# Substitutions in a nanobody designed against an RsmE family RNA methyltransferase

The target is an RsmE family RNA methyltransferase from Burkholderia, possibly a single domain of it.

Target sequence: MNEATTTAAVPRFFVDAALRADATLALPADVARHVQVLRLQPGDVLALFDGTGGQYRARLVEVDKRSALVQVDTFEPAEAEPPYRVTLAR

Starting nanobody, numbered sequentially along the chain: QVQLVESGGGLVQAGGSLRLSCAVSGRTDDDYGTGWFRQAPGKEREFVAGIPDDGSPKYVADSAKGRFTISRDNAKNSVYLQMDSLKPEDTALYYCAAAPESTAFIFHREEDYKYWGQGTQVTVSS

Predicted structure:
Amino acid sequence: MNEATTTAAVPRFFVDAALRADATLALPADVARHVQVLRLQPGDVLALFDGTGGQYRARLVEVDKRSALVQVDTFEPAEAEPPYRVTLAR
Amino acid sequence: QVQLVESGGGLVQAGGSLRLSCAVSGRTDDDYGTGWFRQAPGKEREFVAGIPDDGSPKYVADSAKGRFTISRDNAKNSVYLQMDSLKPEDTALYYCAAAPESTAFIFHREEDYKYWGQGTQVTVSS
């Protein structure tokens, strides 16, 4: 098992947006507030998921009272998280 | 329905400064991030700088980092691009564009920008 390919043990955040690798983004305000509550610092690693399976490994670049700038590094496929029959209710 | 109008372009010598303005009208209740893009003749359009509706965080492309500053004035419904230490390579048609923030604001993803201005020409002479 290659530990370098997972972001296990980092905080995970849902983002209601179609994400992609190499994106640089401003987190939605409610998500940015959760980042603040957890007291994450610039340079910390976090995971983002958009509900379509897998997750995106990302790095916190900048954080202020109501904002967070994040750079997505890579996508981590659902292979590290076995496929599920999960339907997100709307 | 959202309309964007750029102004402030012109001719300037290398090392000089310009301030571009993007006036936004026709906004709905949604929040919109604003981005500046530029296109030189014969090149693809490229991201320059972006700012969310609430002003933070800002993001500036590497080619402009340290030279360009983006800001907004919500009382005037305007976004500004302050361009300092201009180089001939900065010569381009500059566009402002708006992307809805009902989702995360991904600064450089052009397809998310639904509203575009007409562009303002910046020409930097050597």

All structures here are computed, and every outcome is a prediction from the modelled interface, not a measurement.

## Step 1: D54G+S102D+T103G

The predicted outcome of D54G+S102D+T103G is a more stable complex with the target. In the binder's CDR3, Thr103 rests against target Asp16 and Ala17, whereas Gly103 only grazes Asp16 and Pro28. Binder Ser102 lightly touches target Asp16, and Asp102 brushes Ala17 as well. Position 54, in CDR2, has no lasting contact in either form.

No firm contact is gained, so the contacts do not explain the improvement. The glycines may let the loops settle more comfortably, but no single substitution can be credited. This variant becomes the parent.

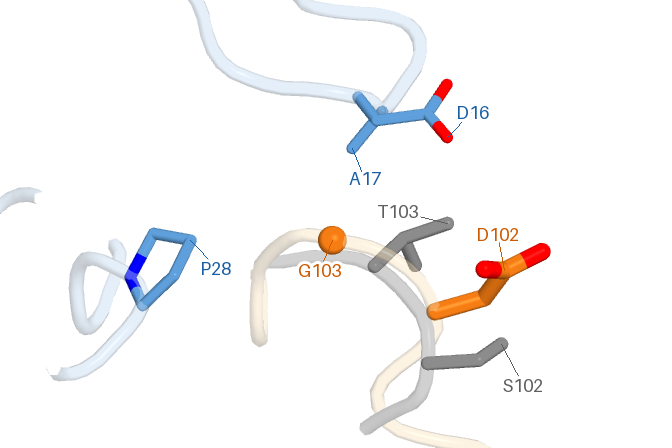
T103G and S102D beside target Asp16, Ala17 and Pro28, with old side chains gray, new ones orange and target residues blue. Dashes in these pictures mark polar contacts in a single prediction; the text counts only contacts that most of the models share.

## Step 2: F107M

The F107M variant is expected to be far less able to bind the target. In the parent, CDR3 residue Phe107 makes a main-chain hydrogen bond with target Thr24 and lies against the strand residues Thr24, Leu25, Ala26 and Leu69. With methionine, no reliable bound arrangement emerges. Methionine is also hydrophobic, so this surface probably needs the breadth and rigidity of the ring. Phe107 stays.

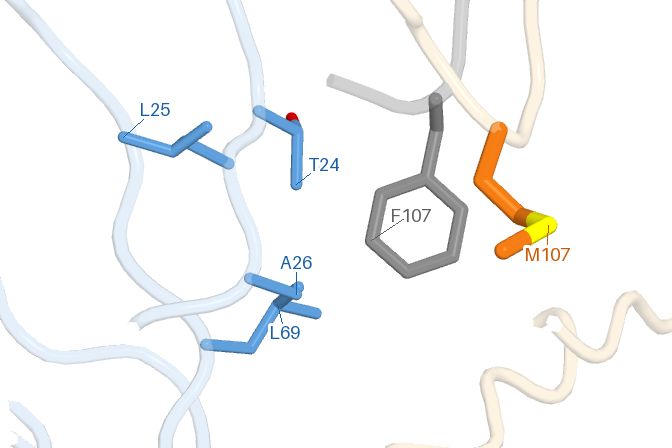
F107M with target Thr24, Leu25, Ala26 and Leu69.

## Step 3: G55S+A104T+F105R

If G55S+A104T+F105R is made, the nanobody is predicted to bind much worse. In the parent, Gly55 makes no persistent contact, Ala104 skims target Ala17, Leu25, Ala26 and Pro28, and binder Phe105 pairs its backbone with that of target Ala26. The variant cannot be placed on the target with confidence. A branched residue and a positive charge could disturb that backbone pairing, but the serine could equally be responsible. The parent is kept.

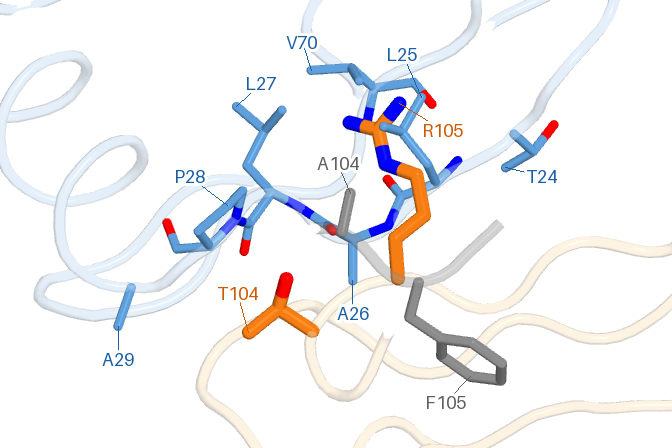
A104T and F105R laid onto the parent's pose, with target Thr24 through Ala29 and Val70.

## Step 4: H108N

Applied to the parent, H108N is predicted to be highly beneficial for binding. In CDR3, His108 hydrogen-bonds to the backbone of target Asp22 and Thr24 and sits against Ala23 and Thr24. Asn108 keeps these same contacts, while binder Ala104 now settles onto target Pro28.

Since the partners at position 108 do not change, the gain plausibly comes from fit: a compact amide may meet the strand's backbone with better geometry than an imidazole ring. H108N is carried forward into the new parent.

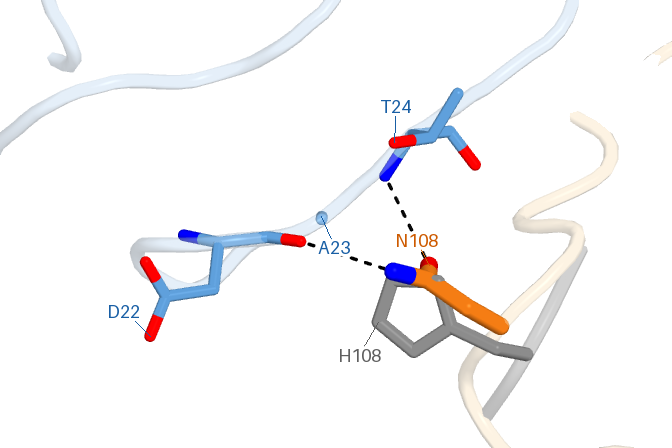
H108N with target Asp22, Ala23 and Thr24.

## Step 5: P57I+D102E+R109E

Following P57I+D102E+R109E, predicted binding is reduced. In CDR2, Pro57 nestles against target Ala26, Ala68 and Leu69. Ile57 gives up Ala26 and spreads onto target Glu62, Val63, Asp64 and Ser67. Binder Glu109 forms a salt bridge with target Arg20, replacing Arg109's packing there and its hydrogen bond to the backbone of target Ala18. Binder position 102 still only grazes target Asp16.

A wider footprint and a new charge pair apparently do not repay what is lost. None of these substitutions is kept.

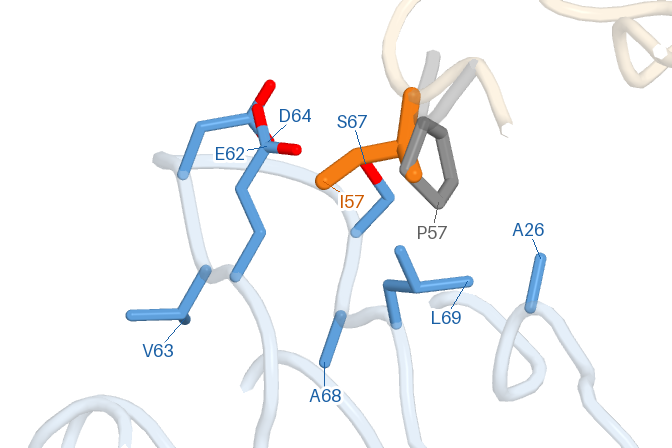
P57I with target Ala26, Glu62, Val63, Asp64, Ser67, Ala68 and Leu69.

## Step 6: A104T+F105R+I106E

In predicted binding, the A104T+F105R+I106E variant is severely impaired. This stretch of the parent follows the target closely: Ala104 meets target Pro28, Phe105 bonds through its backbone to target Ala26, and Ile106 covers target Ala23 and Leu25. The variant has no dependable bound structure. A carboxylate on that nonpolar patch is a likely cost, although A104T and F105R also appear in step 3 and may contribute. The parent stands.

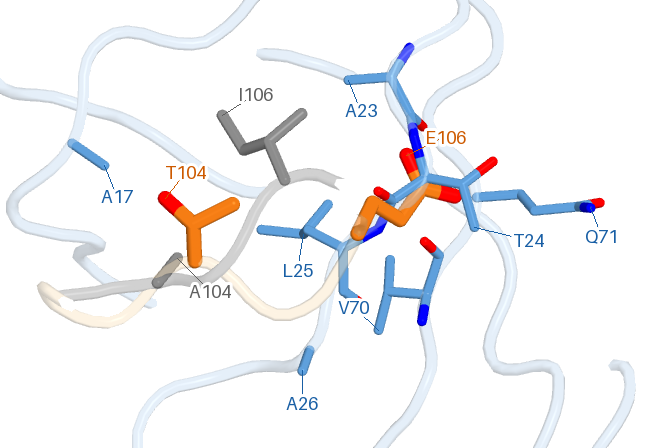
I106E and A104T laid onto the parent's pose, with target Ala17, Ala23 through Ala26, Val70 and Gln71.

## Step 7: G55S

The computed outcome of G55S is a strongly destabilized complex. Neither glycine nor serine at this CDR2 position holds a contact with the target, but nearby binder Pro57 trades target Ala68 for Ser67. That small shift hardly explains so large a loss. Glycine may allow a backbone turn that serine strains, and it is retained. This substitution could also account for much of step 3, though the parent differs.

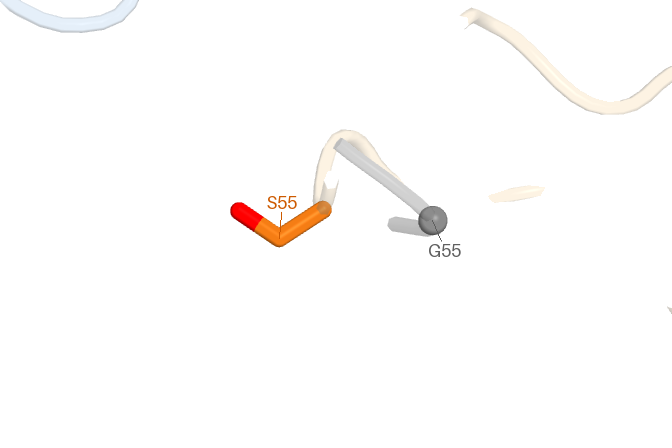
G55S, with no target residue near enough to be drawn.

## Step 8: P57L

The P57L variant is predicted to be less able to bind the target. Binder Leu57 keeps proline's contacts with target Ala68 and Leu69 and adds Glu62, Asp64 and Ser67, but leaves Ala26. This echoes the isoleucine of step 5, now in isolation. Reaching a hydrophobic side chain toward acidic residues probably offers little, while proline may both fit beside target Ala26 and stiffen CDR2. Pro57 stays.

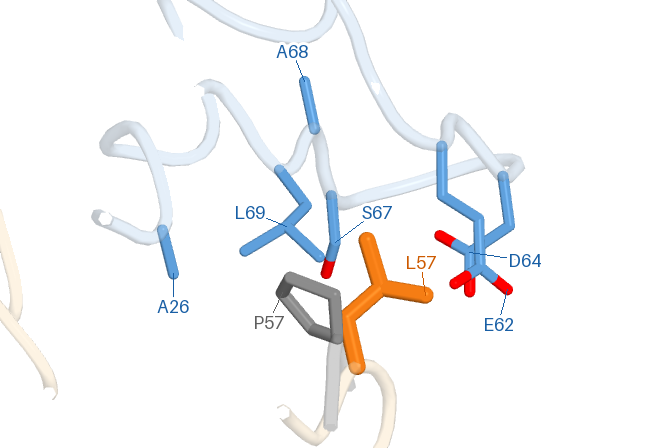
P57L with target Ala26, Glu62, Asp64, Ser67, Ala68 and Leu69.

## Step 9: P57N+A104I+E111Y

If P57N+A104I+E111Y is made, the nanobody is expected to bind far worse. Binder Asn57 hydrogen-bonds to target Ser67 in place of proline's packing against Ala26, Ala68 and Leu69. Binder Ile104 leans on target Leu25, where alanine meets Pro28. Binder Tyr111, like the glutamate it replaces, only brushes target Arg20. Nonpolar contacts are thus lost or rearranged in both loops, and their costs cannot be separated. The parent is unchanged.

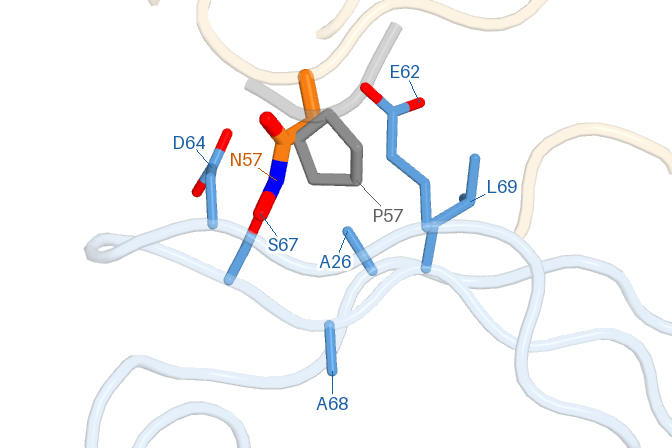
P57N with target Ala26, Glu62, Asp64, Ser67, Ala68 and Leu69.

## Step 10: I106D+N108Q+R109Y

Applied to the parent, I106D+N108Q+R109Y is predicted to be very detrimental to binding. The parent's Ile106 covers target Ala23 and Leu25, its Asn108 bonds to the target backbone at Asp22 and Thr24, and its Arg109 does so at Ala18. With all three replaced, no convincing complex is found. Aspartate seems especially ill suited to the nonpolar site, but this step does not isolate it. The variant is dropped.

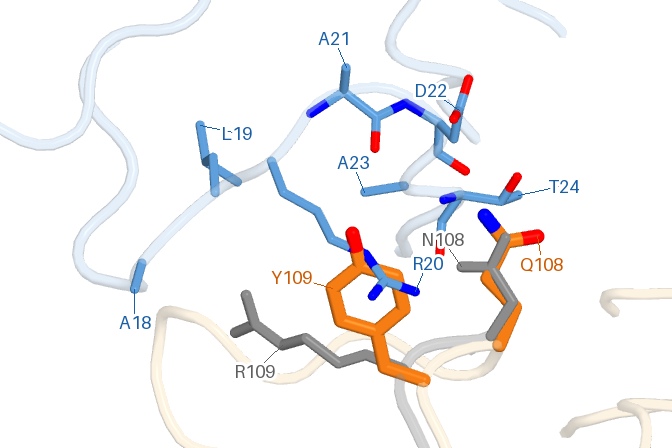
N108Q and R109Y laid onto the parent's pose, with target Ala18 through Thr24.

## Step 11: S56T+A104Y+F107S

Following S56T+A104Y+F107S, modelled binding is sharply reduced. The variant's placement is too uncertain to assign contacts. In the parent, Ser56 only skims target Ser67, and Ala104 fits against target Pro28, where tyrosine may be too bulky. Serine at binder position 107 removes the ring that spans target Thr24, Leu25, Ala26 and Leu69, which in view of step 2 could be enough to explain the loss. The parent is retained.

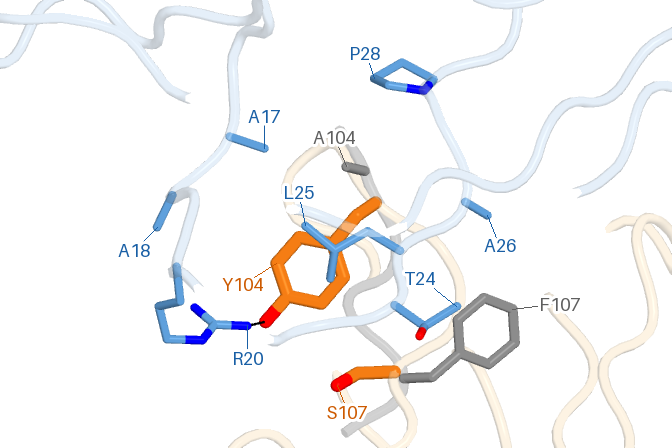
A104Y and F107S with target Ala17, Ala18, Arg20, Thr24, Leu25, Ala26 and Pro28.

## Step 12: I106E

In computed binding, the I106E variant is greatly impaired. Binder Ile106 lies on target Ala23 and Leu25, and glutamate there leaves no trustworthy bound model. Burying a carboxylate strips away its water, and these hydrocarbon side chains offer no compensating partner, which is the probable cause. I106E alone therefore reproduces the outcome of step 6, leaving the effects of A104T and F105R unresolved. Ile106 stays.

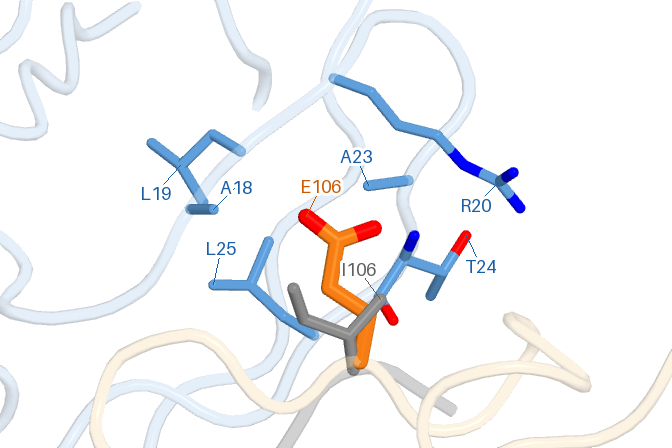
I106E laid onto the parent's pose, with target Ala18, Leu19, Arg20, Ala23, Thr24 and Leu25.

## Step 13: P57R+Y59L+R109K

The predicted outcome of P57R+Y59L+R109K is a less stable complex. Binder Arg57 forms salt bridges with target Glu62 and Asp64 and a hydrogen bond to Ser67, but abandons proline's site on Ala26, Ala68 and Leu69. Binder Leu59 keeps tyrosine's contact with target Thr24 but not Leu69. Binder Lys109 lies along target Arg20, Asp22 and Ala23 without arginine's bond to Ala18, and binder Ile106 slips off target Leu25.

As in step 5, new charge pairs seem not to offset lost packing and a lost bond to the backbone. The parent is kept.

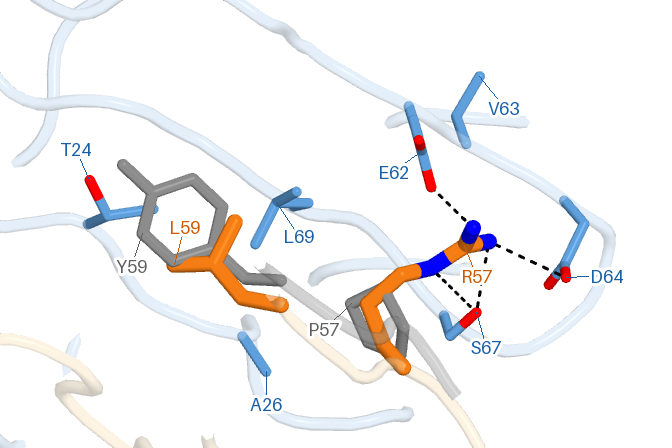
P57R and Y59L with target Thr24, Ala26, Glu62, Val63, Asp64, Ser67 and Leu69.

## Step 14: S56T

The S56T variant is expected to be about as able to bind as the parent. Serine and threonine at this CDR2 position both make only glancing contact with target Ser67, so the added methyl group appears to matter little. Binder Pro57 loses target Ala68 without evident cost, suggesting that the same loss does not explain step 7. With no gain, Ser56 is kept.

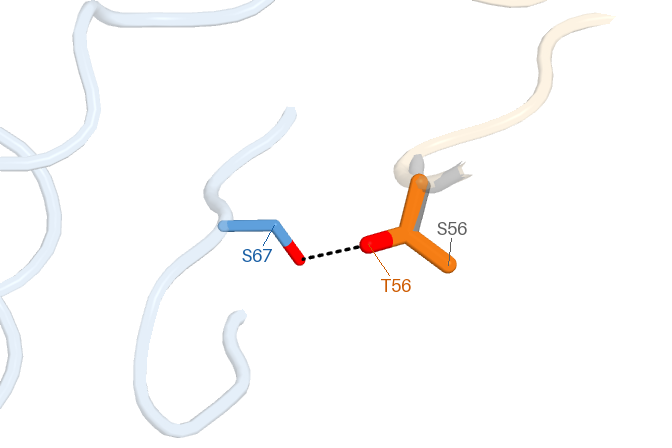
S56T with target Ser67.

## Step 15: G103D+I106Y+F107I

If G103D+I106Y+F107I is made, the nanobody is predicted to bind much worse. Binder Asp103 hydrogen-bonds to the backbone of target Ala18, whereas glycine only grazes Asp16 and Pro28. Binder Tyr106 bonds to the target backbone at Ala18 and Arg20 and extends isoleucine's footprint to Leu19, Arg20 and Thr24. Binder Ile107 keeps its main-chain bond and packing with target Thr24 but no longer reaches Leu25, Ala26 or Leu69.

Other contacts shift too. Binder Ala104 leaves target Pro28, binder Pro57 trades target Ala68 for Ser67, and binder Asn108 exchanges its bond to the target Asp22 backbone for another to Thr24. The new hydrogen bonds apparently cannot make up for the missing ring and these rearrangements. The variant is set aside.

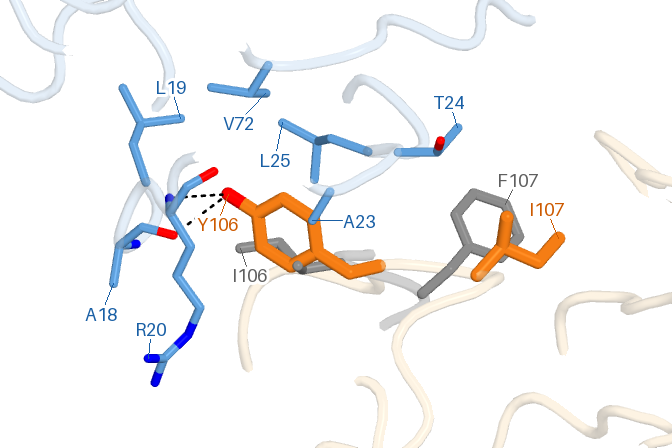
I106Y and F107I with target Ala18, Leu19, Arg20, Ala23, Thr24, Leu25 and Val72.

## Step 16: N108Q

Applied to the parent, N108Q is predicted to be detrimental to binding. Binder Gln108 still bonds to the backbone of target Asp22 and Thr24, and gains a further hydrogen bond to Thr24. However, it no longer rests on target Ala23, and binder Ala104 loses the contact with target Pro28 gained in step 4. Both glutamine and histidine do worse than asparagine, which suggests that a short side chain lets the loop seat more closely. Asn108 stays.

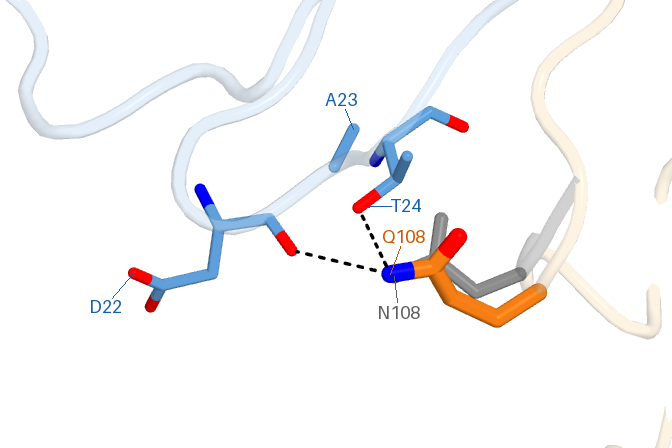
N108Q with target Asp22, Ala23 and Thr24.

## Step 17: Y59S

Following Y59S, predicted binding is essentially unaltered. In CDR2, Tyr59 touches target Thr24 and Leu69, while Ser59 keeps only Leu69. This ring seems dispensable, perhaps because binder Phe107 and Asn108 already cover target Thr24. The substitution brings no advantage and is not carried forward.

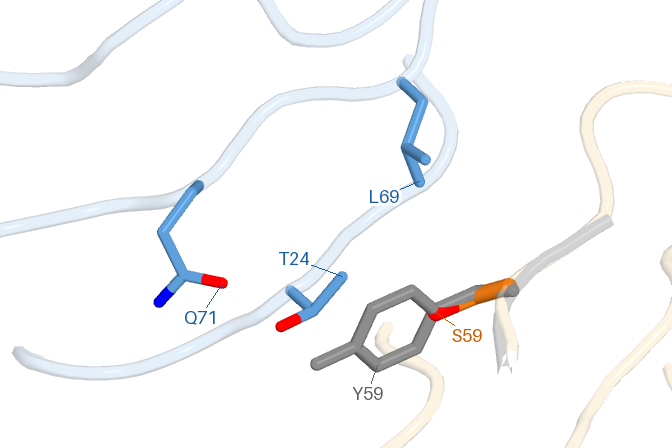
Y59S with target Thr24, Leu69 and Gln71.

## Step 18: Y59W+D102T+I106Y

In modelled binding, the Y59W+D102T+I106Y variant is heavily impaired. No bound orientation is reliable enough to show new contacts. In the parent, Asp102 scarcely meets target Asp16, Tyr59 lies on target Thr24 and Leu69, and Ile106 sits on target Ala23 and Leu25. I106Y is shared with step 15, hinting that tyrosine is too large for its site, but it is not tested alone and Trp59 could also crowd the interface. The parent stands.

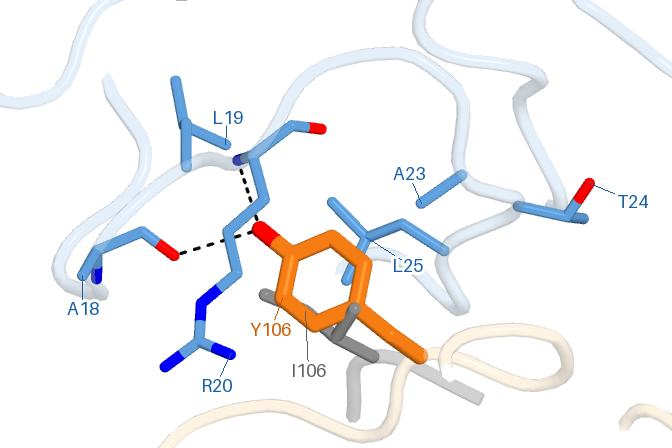
I106Y with target Ala18, Leu19, Arg20, Ala23, Thr24 and Leu25.

## Step 19: F107P

The computed outcome of F107P is a greatly destabilized complex. The variant finds no well-defined position on the target. Proline removes the binder's ring from target Thr24, Leu25, Ala26 and Leu69, as every other replacement of Phe107 does. It also lacks a backbone NH and restricts the chain, which probably disrupts the main-chain pairing with target Thr24. Phe107 is retained.

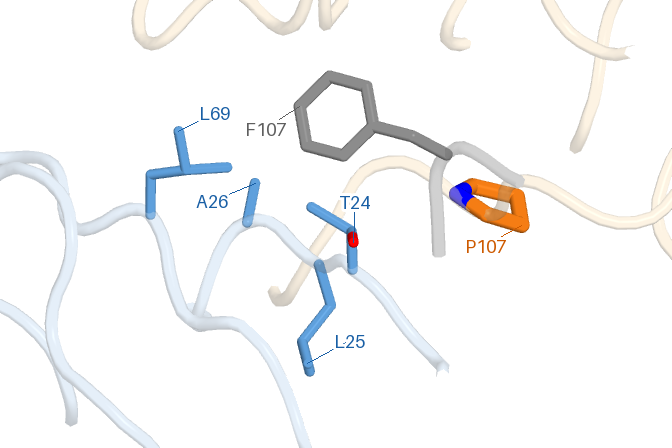
F107P laid onto the parent's pose, with target Thr24, Leu25, Ala26 and Leu69.

## The resulting design: D54G+S102D+T103G+H108N

The best design is the parent established in step 4. It is predicted to bind far better than the starting nanobody, and its interface is modelled with moderate confidence.

Final sequence: QVQLVESGGGLVQAGGSLRLSCAVSGRTDDDYGTGWFRQAPGKEREFVAGIPDGGSPKYVADSAKGRFTISRDNAKNSVYLQMDSLKPEDTALYYCAAAPEDGAFIFNREEDYKYWGQGTQVTVSS

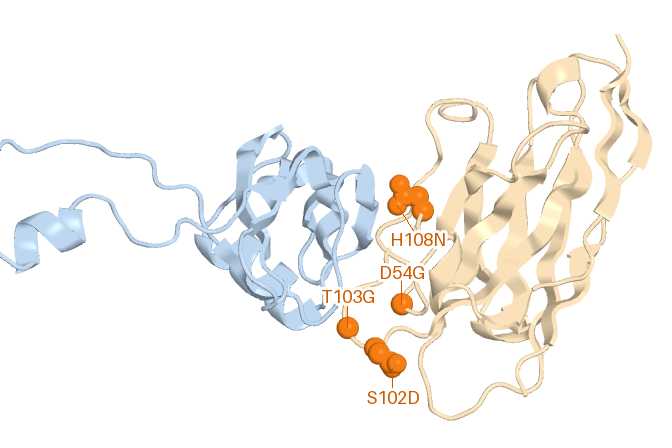
The whole final complex, with the target pale blue, the binder pale orange and side chains that differ from the start as orange spheres.

## What this target wants from a binder

The predictions favor a CDR3 that runs along the target strand from Asp22 to Ala26, with the backbones of binder Phe105 and Phe107 bonded to target Ala26 and Thr24, respectively. Binder positions 106 to 108 show the clearest side-chain preferences. Position 106 favors nonpolar isoleucine over target Ala23 and Leu25. Position 107 favors a phenyl ring that reaches from the strand to target Leu69. Position 108 favors the short amide of asparagine, bonded to the target backbone.

On either side, the binder's small Ala104 meets target Pro28 and its Arg109 bonds to target Ala18. Both seem worth keeping, though they are only changed in combinations. In CDR2, the predictions favor Gly55, probably for loop shape, and compact Pro57 against target Ala26 and Leu69. Binder positions 56 and 59 tolerate threonine and serine, respectively.

The predictions disfavor a negative charge at binder position 106, loss of the ring at 107, a longer side chain at 108 or 57, and serine at 55. They also disfavor variants that gain salt bridges or hydrogen bonds while giving up close packing along the target strand.